The target is a DUF306 domain-containing protein from Actinomycetes.

Target sequence: MSTPARTDVVGRWLPEGGPPRAFLELRDNGDLAGHDGCNRFGGQQWSLDGKKVVTSGARVSTLMACPDVDTWLGQATTFVWDDGHLRAVGPDGTDLGVLLTDPD

Starting antibody Fv, with VH and VL each numbered sequentially: VH: QVQLVQSGAEVKKPGSSVKVSCKASGGSFSPFEYSWVRQAPGQGLEYLGWIDAEDGHTKYNEKFKGRVTITADKSTSTAYMELSSLRSEDTAVYYCARPLYAVIDGDARDYWGQGTMVTVSS VL: DVVMTQSPLSLPVTLGQPASISCRSSQSLLFSGYGNILYWFQQRPGQSPRRLIYKVSNLVSGVPDRFSGSGSGTDFTLKISRVEAEDVGVYYCMQTLNQRFTFGQGTKLEIK

The two are predicted to dock like this:
Amino acid sequence: MSTPARTDVVGRWLPEGGPPRAFLELRDNGDLAGHDGCNRFGGQQWSLDGKKVVTSGARVSTLMACPDVDTWLGQATTFVWDDGHLRAVGPDGTDLGVLLTDPD
Amino acid sequence: QVQLVQSGAEVKKPGSSVKVSCKASGGSFSPFEYSWVRQAPGQGLEYLGWIDAEDGHTKYNEKFKGRVTITADKSTSTAYMELSSLRSEDTAVYYCARPLYAVIDGDARDYWGQGTMVTVSS
Amino acid sequence: DVVMTQSPLSLPVTLGQPASISCRSSQSLLFSGYGNILYWFQQRPGQSPRRLIYKVSNLVSGVPDRFSGSGSGTDFTLKISRVEAEDVGVYYCMQTLNQRFTFGQGTKLEIK
Repeated sequence: MSTPARTDVVGRWLPEGGPPRAFLELRDNGDLAGHDGCNRFGGQQWSLDGKKVVTSGARVSTLMACPDVDTWLGQATTFVWDDGHLRAVGPDGTDLGVLLTDPD
Repeated sequence: QVQLVQSGAEVKKPGSSVKVSCKASGGSFSPFEYSWVRQAPGQGLEYLGWIDAEDGHTKYNEKFKGRVTITADKSTSTAYMELSSLRSEDTAVYYCARPLYAVIDGDARDYWGQGTMVTVSS
Repeated sequence: DVVMTQSPLSLPVTLGQPASISCRSSQSLLFSGYGNILYWFQQRPGQSPRRLIYKVSNLVSGVPDRFSGSGSGTDFTLKISRVEAEDVGVYYCMQTLNQRFTFGQGTKLEIK
């Protein structure tokens, strides 16, 4: 409905339903970092374009494989604001999952 | 740019413990993962475990479960490996390493400490 | 755990000649979304190990192009097109399935 302010988006976001250890962090300085449940990632920047969290820059991540872990967060290139949640979207426009604010 | 500098050689008696340090300098310590690998004289590489320096999460080789403890101290940019109940077959060079990160520009190399010789003898 | 088996374990080579090292895994290392999770390391005499190749065939920055990797599934090969004196050392394959790393036994490359 409404367009989020930058302060609504800054913070730590947890993928709904896991996996364990997975999170996205959108830092006030524009840095993006996280963990997809298998690999730690970062090195990118984020900005807010309307309801879209747009990512840019080179992605840096560890190079491990965890075939039994659903690492969909690591595939996201855009996050769309939806009434206090973020929807993760892949490079081909695929809806990957929902992120919820970390209560703590 | 990043250097991993390990603590010096140690001589230990059977049944004791050893704690090897690995200090990261010239770059960020977290949010990286640090692995420990050992090499007995004339032998191949053997993985011990790793730690995520950001959240403290660890994973160990089952062979060493109960004897190895890996920790990290963000305030000193140092990872540690402690091996308890030492035996003569634990005599080895112990390496720390920061694993490879994939970067779009192709700068994909891991960093290794210089190694720490641990000798277990009576 | 995934067992990594290398052959040969000892590889004497004449300078300027090719060298080939085989690595076989106890299960497939090919996973959707990851590719083949197979890596090659070199350890020169008296030195710490260094990574040469990641994900089968990608050379790490600064590794000479006389090194190449190939293979898929359970069978992988490291090749050196023309062995130089600086290539002396032990070569290891490694895998990273489920965040548990295992190395092959190593292949010691020596100049005849």

Every structure and outcome here is a computed prediction, not a laboratory measurement.

What is the net effect on binding of VH R109P with VL V56A/V60D, at positions that make no steady target contact? A large predicted loss against the starting design. No reliable pose emerges, so contacts cannot explain it, though proline may distort CDR-H3.

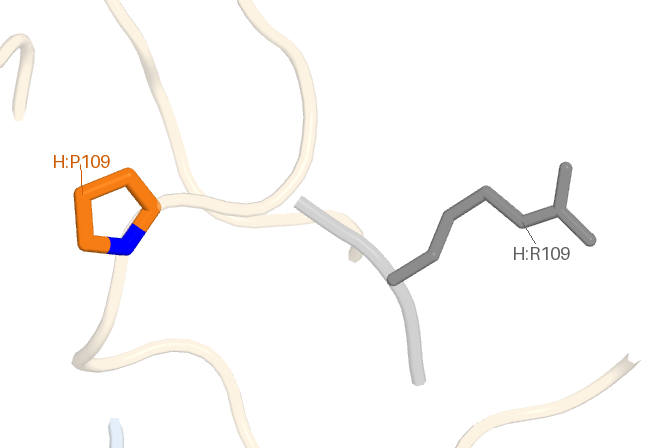
VH R109P on the earlier pose, old side chain gray and new orange; target residues, elsewhere blue, are too distant to appear. In every panel, a dashed line is a polar contact in that particular model; the text goes by what most predictions agree on, which may be fewer bonds.

Should I prioritize VL Y34H/T96F/Q99V, which replaces residues that pack along target M64–C66 and hydrogen-bond to the target backbone at L63 and C38? No, predicted binding falls. The pose is uncertain, but phenylalanine may be too bulky for the threonine's place against the backbone.

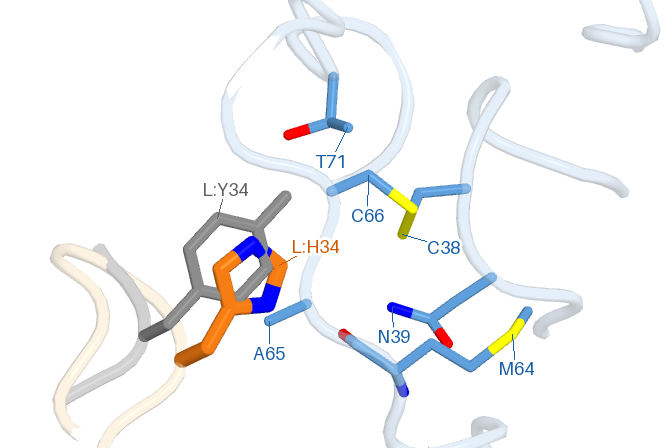
VL Y34H beside target N39, M64, A65 and C66.

What does VH Y101F/V103I with VL G33Y do to affinity, given that the old VH pair rests on target V60–T62 and the glycine has no steady partner? It raises predicted affinity and becomes the running best. The pose shifts: VH F101 packs against target T62 and M64, and VH I103 against V60 and T62. VL Y33 reaches target Q75 and hydrogen-bonds to R59 and the G74 backbone. Better nonpolar packing and longer reach may both contribute.

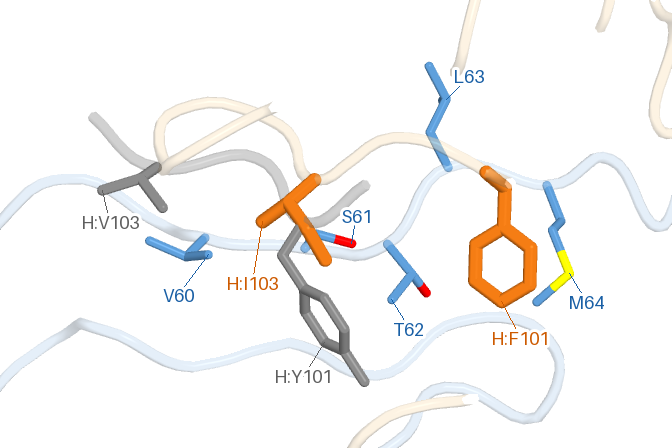
VH Y101F/V103I along target V60–M64, with the old binder laid onto the new pose.

Should VH A102G with VL Y33V/I37L be avoided, when the alanine bonds to target L63's backbone, the tyrosine meets R59, G74 and Q75, and the isoleucine touches L63 and A65? Yes, predicted binding drops sharply. The leucine still packs, but the valine loses contact and the glycine only grazes target S61–L63. Glycine's flexibility may loosen the backbone pairing.

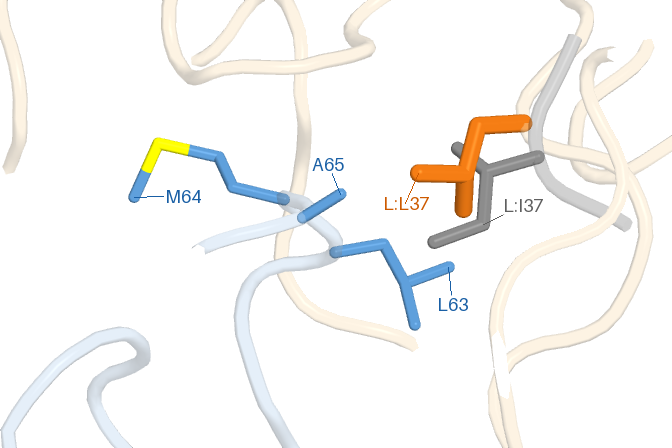
VL I37L beside target L63, M64 and A65.

True or false: would VH W50L/E54T with VL Y33S, altering contacts with target M64, R40 and the Q75 region respectively, favor binding over the running best? False; it strongly disfavors modelled binding. Leucine and serine find no steady partner, and threonine only brushes target R40. The smaller side chains probably leave too much surface uncovered.

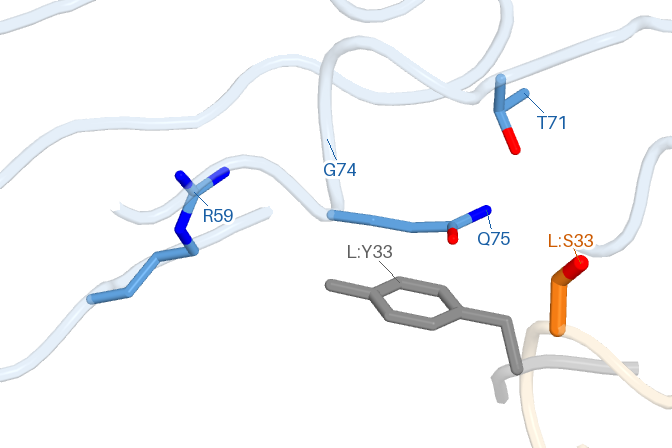
VL Y33S with target R59, G74 and Q75.

What is the net effect of VH E54D/H57Y with VL Y33G, where the old residues meet target R40, R21 and the Q75 region? Essentially none is predicted, and the running best stays. VH Y57 still lies against target R21, while VL G33 loses the tyrosine's contacts. New bonds from VH P31 and E33 to target R40 may compensate, so VL Y33 appears dispensable in this setting.

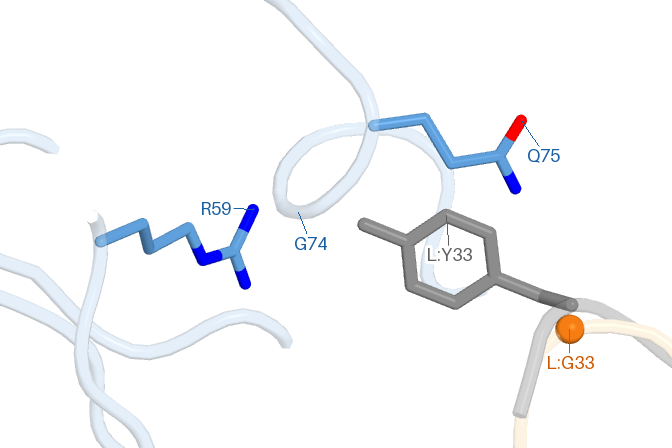
VL Y33G with target R59, G74 and Q75.

Should I prioritize VH E54Q with VL I37M/Q99H, given that the glutamate touches target R40, the isoleucine L63 and A65, and the glutamine C38, M64 and C66? No, expected binding falls. All three replacements still pack, but histidine lacks the glutamine's hydrogen bond to target C38's backbone. Removing a negative charge beside target R40 may be part of the cost.

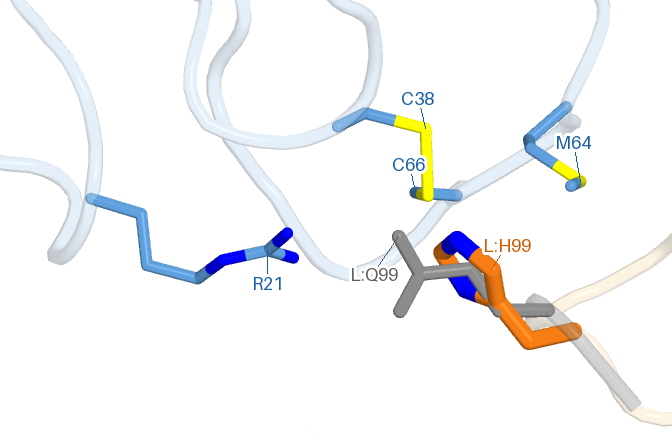
VL Q99H among target R21, C38, M64 and C66.

What does VH E54Q/I104S with VL Y34N do to affinity? In the running best, the glutamate touches target R40, the isoleucine pairs with S61's backbone, the tyrosine hydrogen-bonds to D36 and N39, and the last two also touch L63. The substitutions lower predicted affinity. Glutamine stays against target R40, but serine and asparagine make only glancing contact, and VH F101 leaves target T62 and M64, suggesting a loosened CDR-H3.

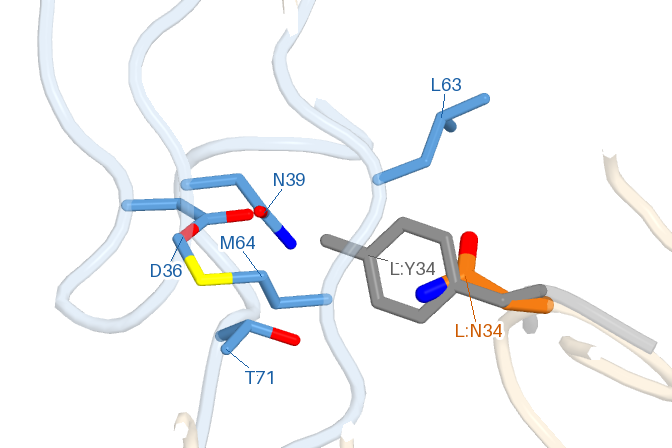
VL Y34N near target D36, N39, L63 and M64.

Should VL Y34V/I37V/Q99E be avoided, when the tyrosine bonds to target D36 and N39, the isoleucine touches L63 and A65, and the glutamine bonds to C38's backbone? No, it boosts predicted binding and becomes the running best. VL E99 forms a salt bridge with target R21 while still packing against M64 and C66. VL V37 meets target M64 and A65, and VL V34 makes only light contact. The new charge pair plausibly outweighs the lost hydrogen bonds, though it is not tested alone.

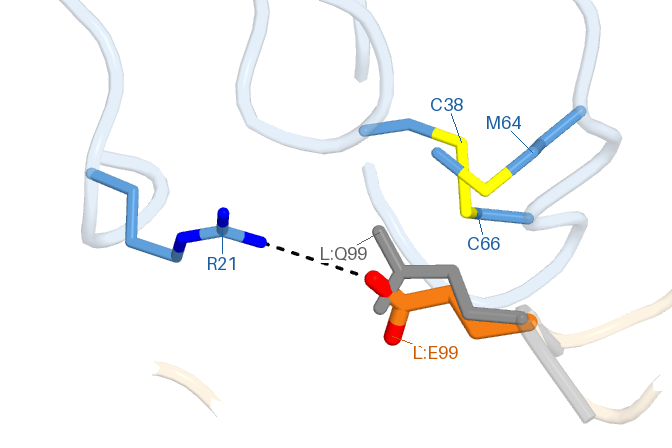
VL Q99E among target R21, C38, M64 and C66.

True or false: would VL Y33F/V37D/N98L favor binding, given that the tyrosine hydrogen-bonds to target Q75, the valine covers M64 and A65, and the asparagine pairs with A65's backbone? False; computed binding is far weaker. Leucine keeps the backbone pairing, but phenylalanine loses contact, and VL T96 loses its bonds to target L63 and A65. A charged aspartate probably suits this nonpolar patch poorly.

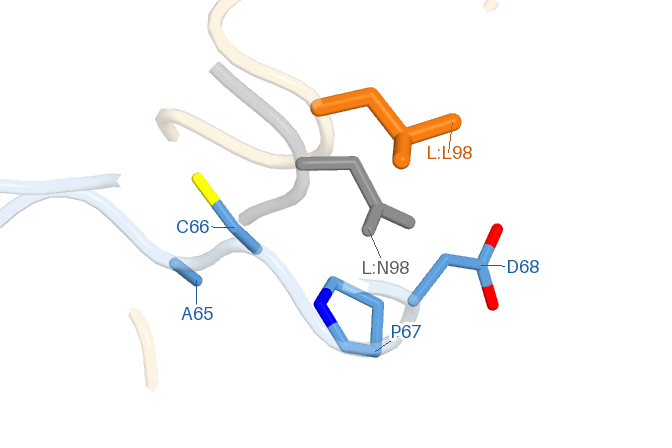
VL N98L along target A65–D68.

What is the net effect of VH P31Q/E33R/D55E, where the proline rests on target R40, the glutamate skims R40 and T62, and the aspartate forms a salt bridge with R21? A large loss in predicted binding. No dependable pose results, but an added arginine could well be repelled by target R21 and R40.

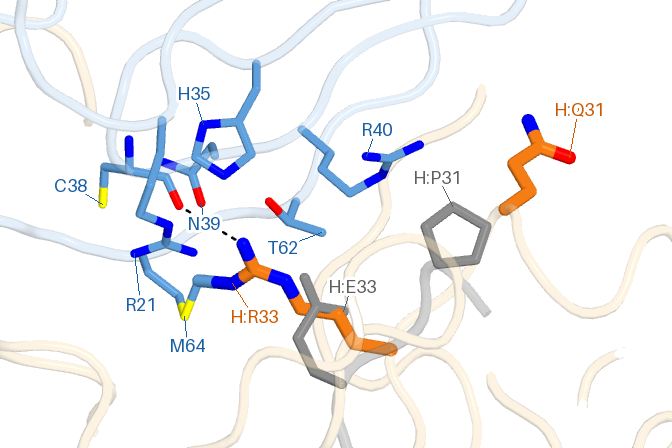
VH P31Q/E33R near target R21, R40 and T62.

Should I prioritize VH H57E/I103N with VL V37Y, replacing residues that lie against target R21, V60 and M64–A65 respectively? No, expected binding falls steeply. The binder cannot be placed with confidence. Tyrosine may crowd a site where valine fits, and asparagine is a poor chemical match for target V60.

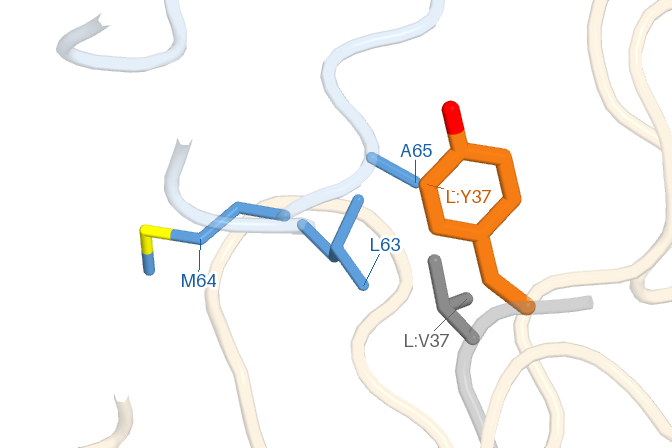
VL V37Y beside target L63, M64 and A65.

What does VH P31F with VL Y33N/E99Q do to affinity, given the old residues' packing against target R40, hydrogen bond to Q75 and salt bridge with R21? It lowers modelled affinity. Phenylalanine spreads over target A33 and R40–G42, and asparagine bonds to T71. However, glutamine trades the salt bridge for target C38's backbone, and VH W50 leaves target M64. Those losses may outweigh the added contacts.

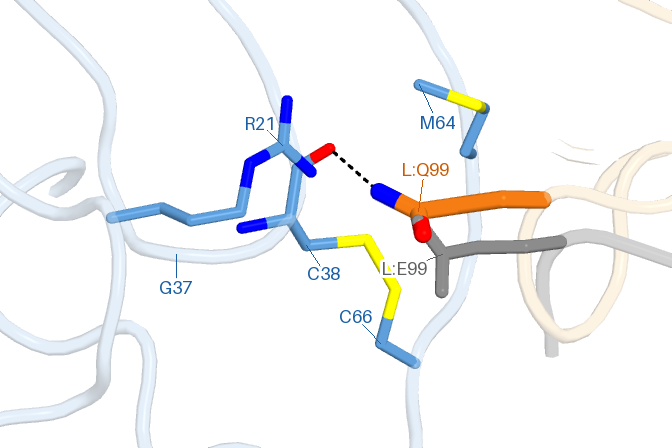
VL E99Q among target R21, C38, M64 and C66.

Should VH P99G/I104W/D105E be avoided, when none of these residues holds a steady contact in the running best? No, it boosts predicted binding and is carried forward. VH W104 lies across target R40 and V60–T62, VH F101 pairs with target L63's backbone, and VH D55 regains a salt bridge with target R40. The broad tryptophan ring is a likely contributor, although the other substitutions, still without contacts, may reshape the loop.

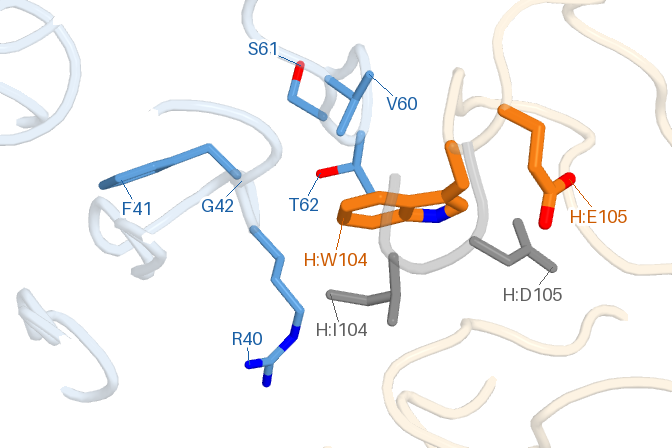
VH I104W/D105E near target R40 and V60–T62, with the old binder laid onto the new pose.

True or false: would VL F31T/Y33N/N98G favor binding, when the phenylalanine covers target A65 and P67, the tyrosine bonds to Q75, and the asparagine pairs with A65's backbone? False; it disfavors predicted binding. Glycine keeps the pairing and VL N33 bonds to target M64's backbone, but threonine misses P67. VL V34, V37 and L97 all lose target A65, suggesting looser packing around this loop.

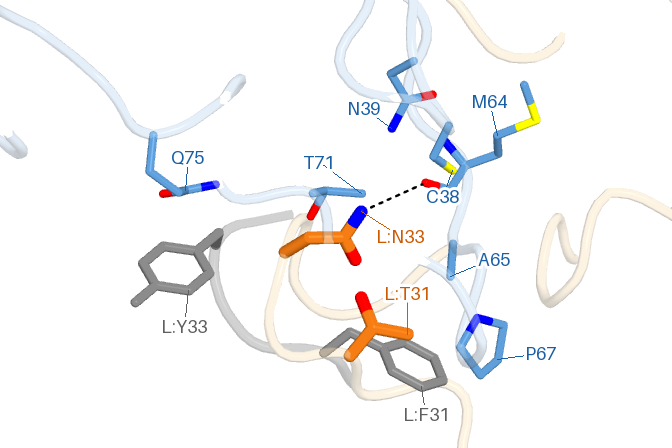
VL F31T/Y33N near target M64, A65, P67 and Q75.

Which design is best overall? The one carrying VH P99G/Y101F/V103I/I104W/D105E and VL G33Y/Y34V/I37V/Q99E, which has a confidently modelled interface and is predicted to bind far better than the start.

Its sequence: VH: QVQLVQSGAEVKKPGSSVKVSCKASGGSFSPFEYSWVRQAPGQGLEYLGWIDAEDGHTKYNEKFKGRVTITADKSTSTAYMELSSLRSEDTAVYYCARGLFAIWEGDARDYWGQGTMVTVSS VL: DVVMTQSPLSLPVTLGQPASISCRSSQSLLFSYVGNVLYWFQQRPGQSPRRLIYKVSNLVSGVPDRFSGSGSGTDFTLKISRVEAEDVGVYYCMQTLNERFTFGQGTKLEIK

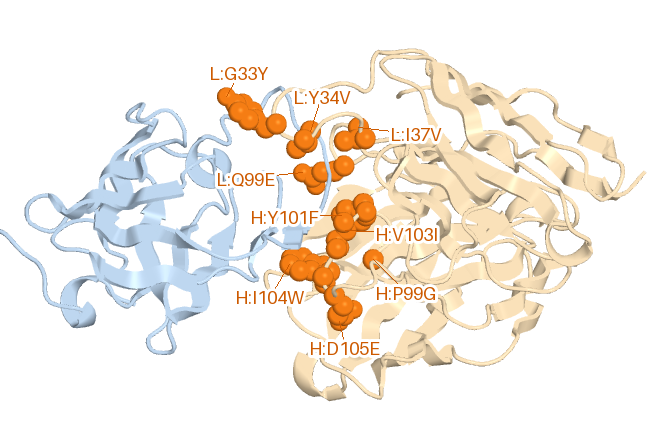
The final complex, target pale blue and binder pale orange, with side chains that differ from the start as orange spheres.

What does this target want from a binder? The predictions favor nonpolar cover along target V60–P67: aromatic rings at VH 50, 101 and 104 and VL 31, with compact valines at VL 34 and 37. VH F101 and I103 and VL Y39, T96 and N98 hydrogen-bond to that stretch's backbone. Target R21 and R40 suit acidic partners, chiefly VH D52 and D55. Glutamate also looks favorable at VL 99, although its salt bridge is absent from the final model, and VL Y33 adds a seemingly optional contact with target Q75.

Because the substitutions come in groups, individual lessons remain inferences. The predictions disfavor variants that add positive charge or remove acids near the target's arginines, put a charged or bulky residue at VL 37, or shrink the rings covering target M64 and P67.